User: The target is an RNA-processing protein from the DPANN group.

Target sequence: MYEDQLKINKDRIPILIGKNGSVKKQIEIKTQTKITIDSKEGDIFIRGNESYEVYIAKIIVLAISRGFNPDIALMLKNENTILEILDIKDYAGRSKTKIIRAKSRVIGTKGKSKKLIEQLTDTDVCVYGKTISIIGKVENAIMARRAVEMLLGGSKHGNVYSWLEKQQHHLREQKHLNNY

Starting binder: MKSISEILKELKEELKEEFKDANPEDGEEIMRKVLNRILKKHDVSDFEKEVLRVKAKKYAPAFVIKKK

All structures and changes in binding here are computed, not measured.

The first candidate is Lys67Met, in the binder's tail, where the lysine rests against target Tyr2. What does it do to the interaction?

Reply: Nothing notable; the interaction is predicted to hold, and the parent sequence stays. Methionine also rests against Tyr2, suggesting that this contact needs no positive charge.

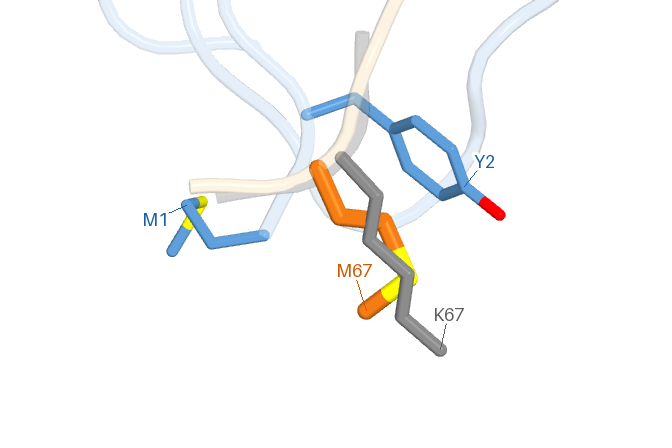
Lys67Met beside target Met1 and Tyr2, with the old side chain gray, the new one orange and target residues blue. Dashes in these pictures mark polar contacts in a single prediction; the text follows the consensus of the predictions, so the two can differ.

User: Val51, in the binder's third helix, touches target Val138 and Ile142. Is Val51Leu an improvement on the parent sequence?

Reply: No, a predicted step backward. The binder cannot be placed reliably, so its new contacts are unknown. Leucine may fit this hydrophobic patch less well than compact valine.

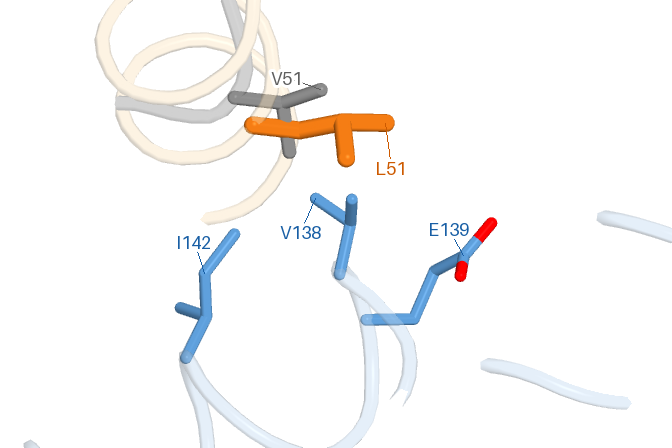
Val51Leu near target Val138, Glu139 and Ile142.

User: Is the binder predicted to bind better with Lys67Glu, replacing the lysine that lies against target Tyr2?

Reply: No, predicted binding is worse, and no dependable arrangement emerges. Since methionine is tolerated here, the trouble may be gaining a negative charge rather than losing a positive one.

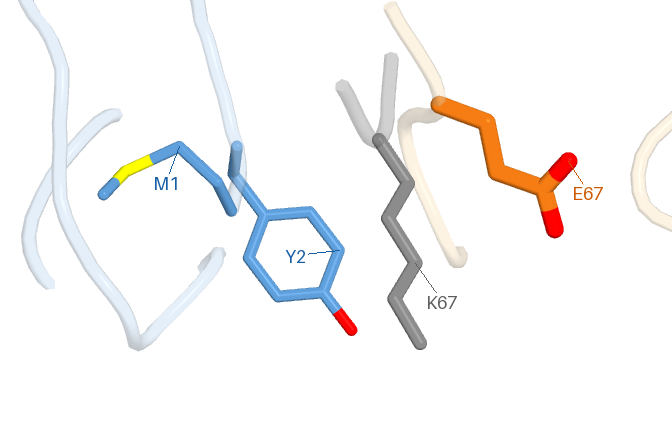
Lys67Glu beside target Met1 and Tyr2.

User: Lys55, in the binder's third helix, touches target Val138 and hydrogen-bonds to target Asn80 and the backbone of Glu79. What does Lys55Met do?

Reply: It greatly tightens the predicted interaction, and this candidate becomes the parent sequence. Methionine packs against target Ile82 and Val138, a nonpolar surface that probably suits it better than a charged lysine. Elsewhere, binder Lys58 gains contacts with target Tyr55 and Ile82, and binder Lys12 trades its salt bridge to target Glu79 for contact with Tyr52.

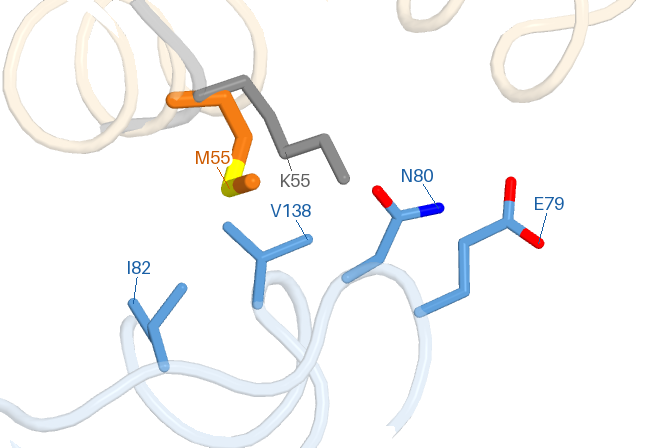
Lys55Met among target Glu79, Asn80, Ile82 and Val138.

User: Binder Phe63, in the third helix, grazes target Ser51 and Tyr52, while Ile65 in the tail touches target Tyr2, Ser51, Val54 and Tyr55. Is Phe63Leu+Ile65Leu an improvement?

Reply: No, it is modelled as a step backward. Leu63 makes no lasting contact, and Leu65 exchanges target Tyr2 and Tyr55 for Asp4. Reduced packing against aromatic rings may matter, but either mutation could be responsible.

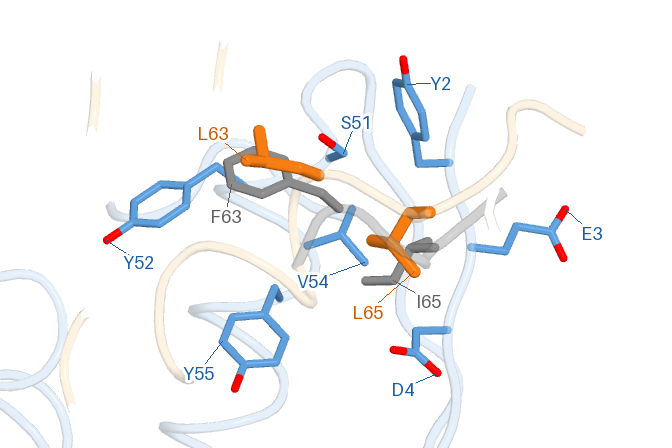
Phe63Leu+Ile65Leu near target Tyr2, Asp4, Ser51, Tyr52, Val54 and Tyr55.

User: The binder's terminal Lys68 shares a backbone hydrogen bond with target Met1 and touches Glu3. Is predicted binding better with Lys68Glu?

Reply: No, it is predicted to be about the same, so the parent sequence stays. Glutamate keeps the backbone bond and forms a salt bridge with target Arg47, but nearby Glu3 carries the same charge, perhaps offsetting the gain.

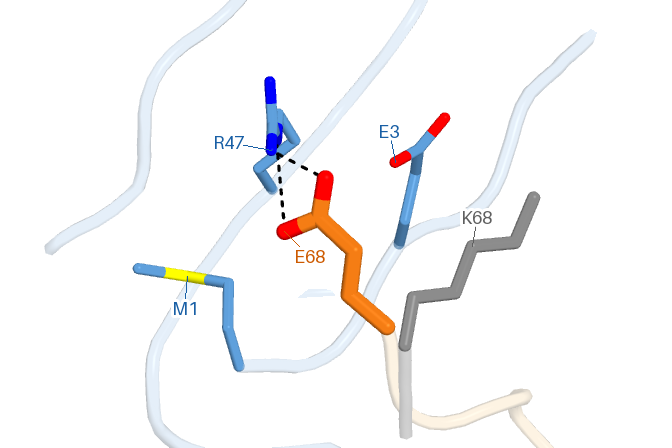
Lys68Glu with target Met1, Glu3 and Arg47.

User: Glu48Asp+Lys68Trp changes that same lysine and a third-helix glutamate that brushes target Asn178. What happens to the interaction?

Reply: It is predicted to loosen. Asp48 has no persistent partner, while tryptophan keeps the backbone bond, spreads over target Met1, Tyr2, Glu3 and Arg47, and adds hydrogen bonds. Those contacts do not explain the decline, though binder Lys58 losing its salt bridge to target Glu84 might contribute.

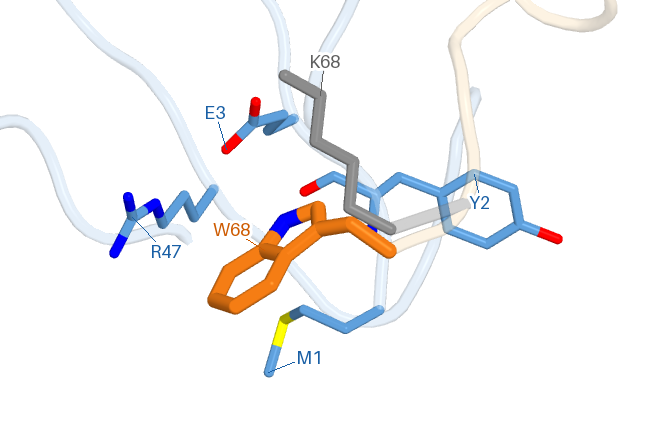
Lys68Trp with target Met1, Tyr2, Glu3 and Arg47.

User: Binder Glu50, in the third helix, touches target Ile142 and pairs with Arg146. Is Glu50Gln+Lys68Glu, which also replaces the lysine beside target Met1 and Glu3, an improvement?

Reply: No, the prediction is roughly equal, and neither mutation is kept. Gln50 still touches target Ile142 but loses the salt bridge, and Glu68 retains only its backbone bond. The bridge seems dispensable in this combination.

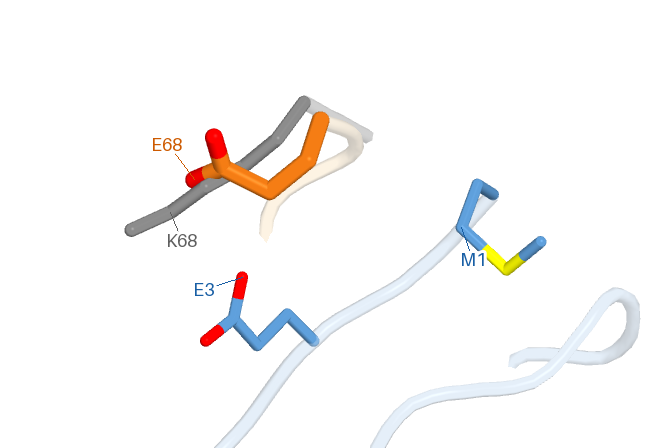
Lys68Glu beside target Met1 and Glu3.

User: In the binder's third helix, Val54 touches target Val138 and Ile142, and Met55 touches target Ile82 and Val138. Is Val54Met+Met55His expected to bind better?

Reply: No, computed binding is worse. Met54 extends to target Ile82, while His55 leaves it for Asn80. The more polar histidine may suit this patch poorly, or the longer Met54 may displace its neighbor.

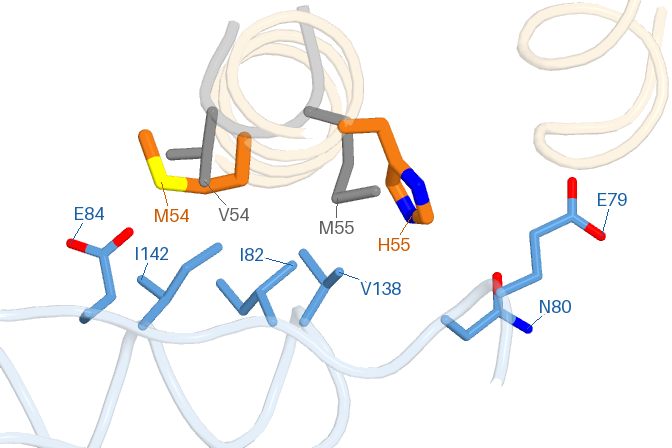
Val54Met+Met55His near target Asn80, Ile82, Val138 and Ile142.

User: Binder Phe47, in the third helix, lies across target Glu139, Ile142, Met143 and Leu171, and binder Val51 meets target Val138. The binder's first-helix Ile4 skims target Glu139, as its Phe63 does target Ser51 and Tyr52. Is Ile4Thr+Phe47Leu+Val51Leu+Phe63Leu an improvement?

Reply: No, it is a large predicted step backward, with no trustworthy model of the complex. Val51Leu is unfavorable alone in the starting binder, and removing the broad ring of Phe47 may add to the cost.

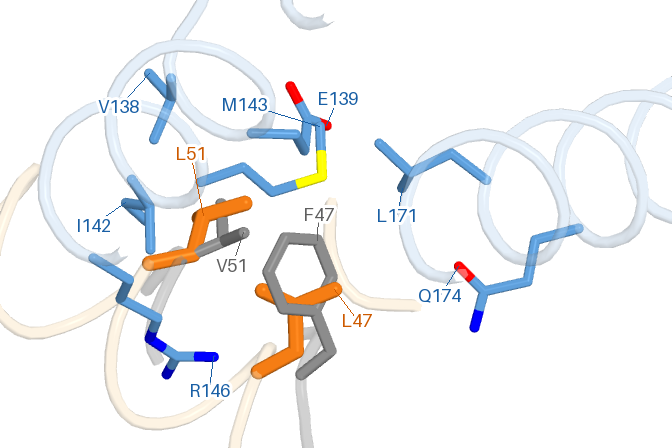
Phe47Leu+Val51Leu near target Val138, Glu139, Ile142, Met143 and Leu171.

User: In the binder's tail, Ile65 contacts target Tyr2, Ser51, Val54 and Tyr55, and Lys68 contacts target Met1 and Glu3. What does Ile65Val+Lys68Val do?

Reply: It tightens the modelled interaction, and both mutations enter the parent sequence. The valines keep those contacts except Tyr55. Binder Lys66 gains a backbone hydrogen bond with target Glu3, although binder Met55 leaves target Ile82. Valine favors extended backbones, so the pair may help align the tail with the target's first strand.

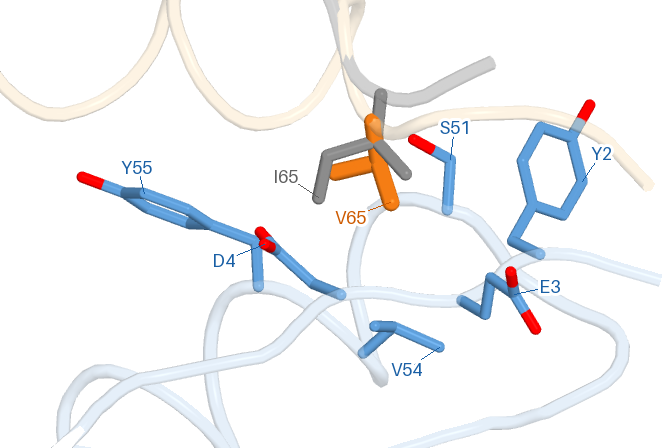
Ile65Val near target Tyr2, Glu3, Ser51, Val54 and Tyr55.

User: Is the binder predicted to bind better with Met1His+Leu8Ile+Pro61Lys+Val64Leu? Its first-helix Leu8 just reaches target Asn80, its third-helix Pro61 touches target Tyr55, and its Met1 and Val64 have no stable contacts.

Reply: Yes, predicted binding is better, making this the parent sequence. Ile8 settles against target Asn80, Lys61 keeps the contact with target Tyr55, and His1 and Leu64 remain unengaged. Binder Glu50 regains a salt bridge to target Arg145. Replacing proline may steady the helix, but no mutation can be credited alone.

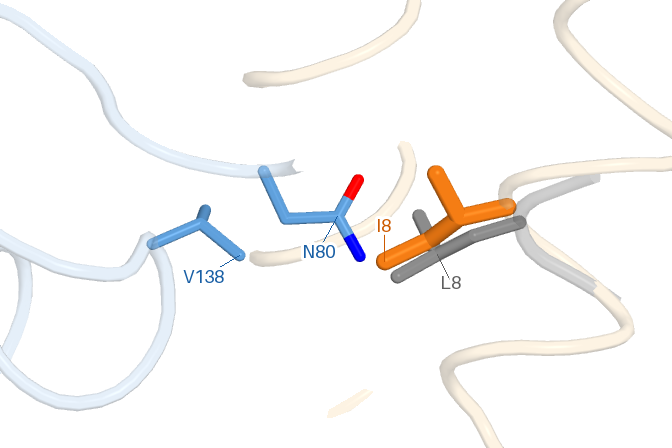
Leu8Ile beside target Asn80 and Val138.

User: Binder Lys12, in the first helix, and Phe63 both touch target Tyr52. Binder Lys61 meets target Tyr55, and binder Val65 meets target Ser51, Val54 and Tyr55. Is Lys12Val+Lys61Tyr+Phe63Met+Val65Thr an improvement?

Reply: No, a step backward is predicted. Val12 and Met63 both let go of target Tyr52, and Thr65 loses target Tyr55, though Tyr61 still touches it. Thinner coverage of these tyrosines is a plausible cause.

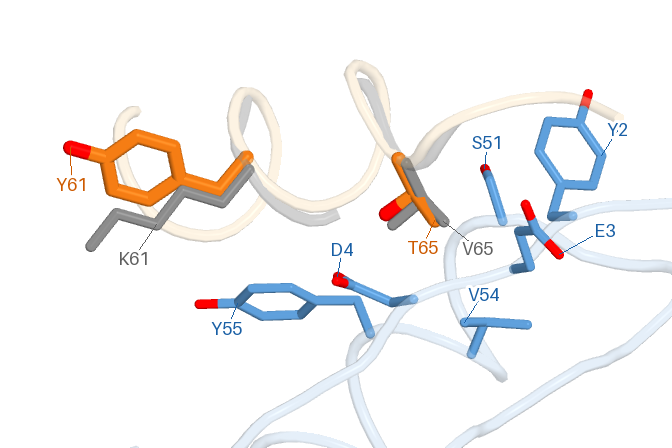
Lys61Tyr+Val65Thr near target Tyr2, Ser51, Val54 and Tyr55.

User: What does Phe47Glu+Val51Ile+Ala62Ile+Lys67His do? Binder Phe47 and Val51 cover the patch around target Ile142, and binder Lys67 touches target Tyr2. The third helix's Ala62 touches target Tyr52 and Tyr55, its backbone hydrogen-bonded to Ser51.

Reply: It loosens the predicted interaction. Ile51, Ile62 and His67 keep their predecessors' partners, but Glu47 leaves the patch and only grazes target Gln167. Putting an acid in place of a ring on this largely hydrophobic surface probably contributes, though its effect is not isolated.

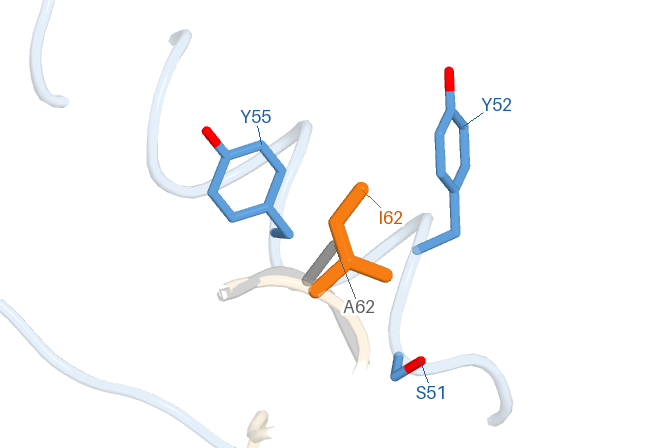
Ala62Ile with target Ser51, Tyr52 and Tyr55.

User: Binder Glu50 touches target Ile142 and bridges to Arg145 and Arg146. Binder Lys61 and Ala62 sit at the target's Tyr55 patch, and binder Lys66 pairs backbones with target Glu3. Is computed binding better with Glu50Arg+Lys61Val+Ala62Glu+Lys66Val?

Reply: No, it is predicted to be far worse, with a placement too uncertain to read contacts from. Arg50 may be repelled by the target's arginines, and Glu62 may fit poorly against its tyrosines.

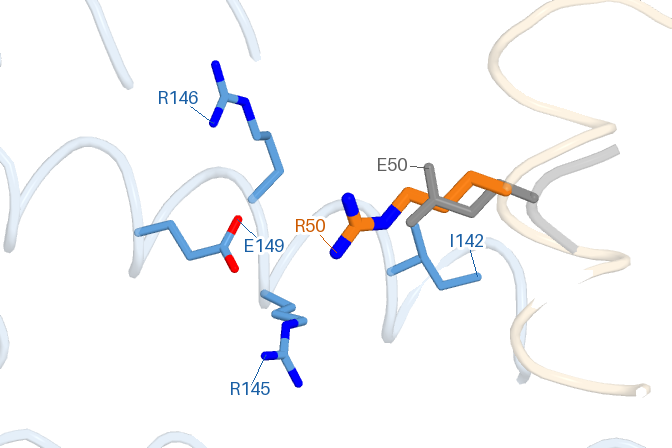
Glu50Arg near target Ile142, Arg145, Arg146 and Glu149.

User: Which design is best overall?

Reply: The one carrying Lys55Met, Ile65Val+Lys68Val and Met1His+Leu8Ile+Pro61Lys+Val64Leu. It is predicted to bind far better than the start, with a confidently modelled interface.

Its sequence: HKSISEIIKELKEELKEEFKDANPEDGEEIMRKVLNRILKKHDVSDFEKEVLRVMAKKYAKAFLVKKV

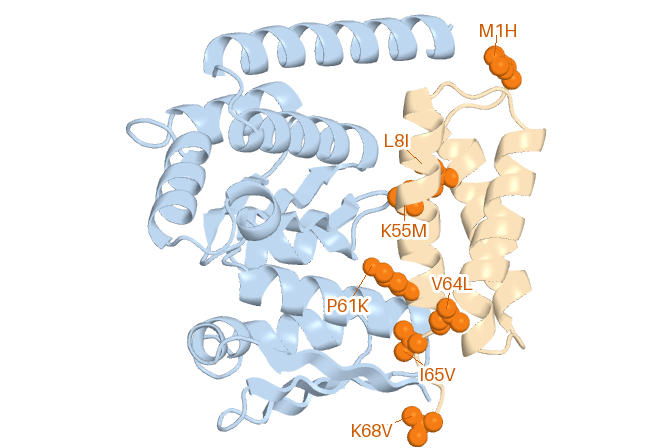
The final complex, with the target pale blue, the binder pale orange and side chains that differ from the start as orange spheres.

User: What does this target want from a binder?

Reply: The predictions favor a nonpolar helix face, made of binder Phe47, Val51, Val54 and Met55, against the patch around target Val138 and Ile142. Methionine at 55 is the only gain traced to a single mutation. Alongside, binder Glu50 complements target Arg145 and Arg146, though glutamine appears tolerable.

They also favor covering target Tyr52 and Tyr55 with binder Lys12, Tyr59, Lys61, Ala62, Phe63 and Val65, and pairing the tail's backbone at 66 and 68 with target Glu3 and Met1.

They disfavor leucine at binder position 51 and glutamate at 67. Less certainly, because these come in combinations, they argue against losing the rings at 47 or 63, or placing arginine at 50, histidine at 55 or glutamate at 62.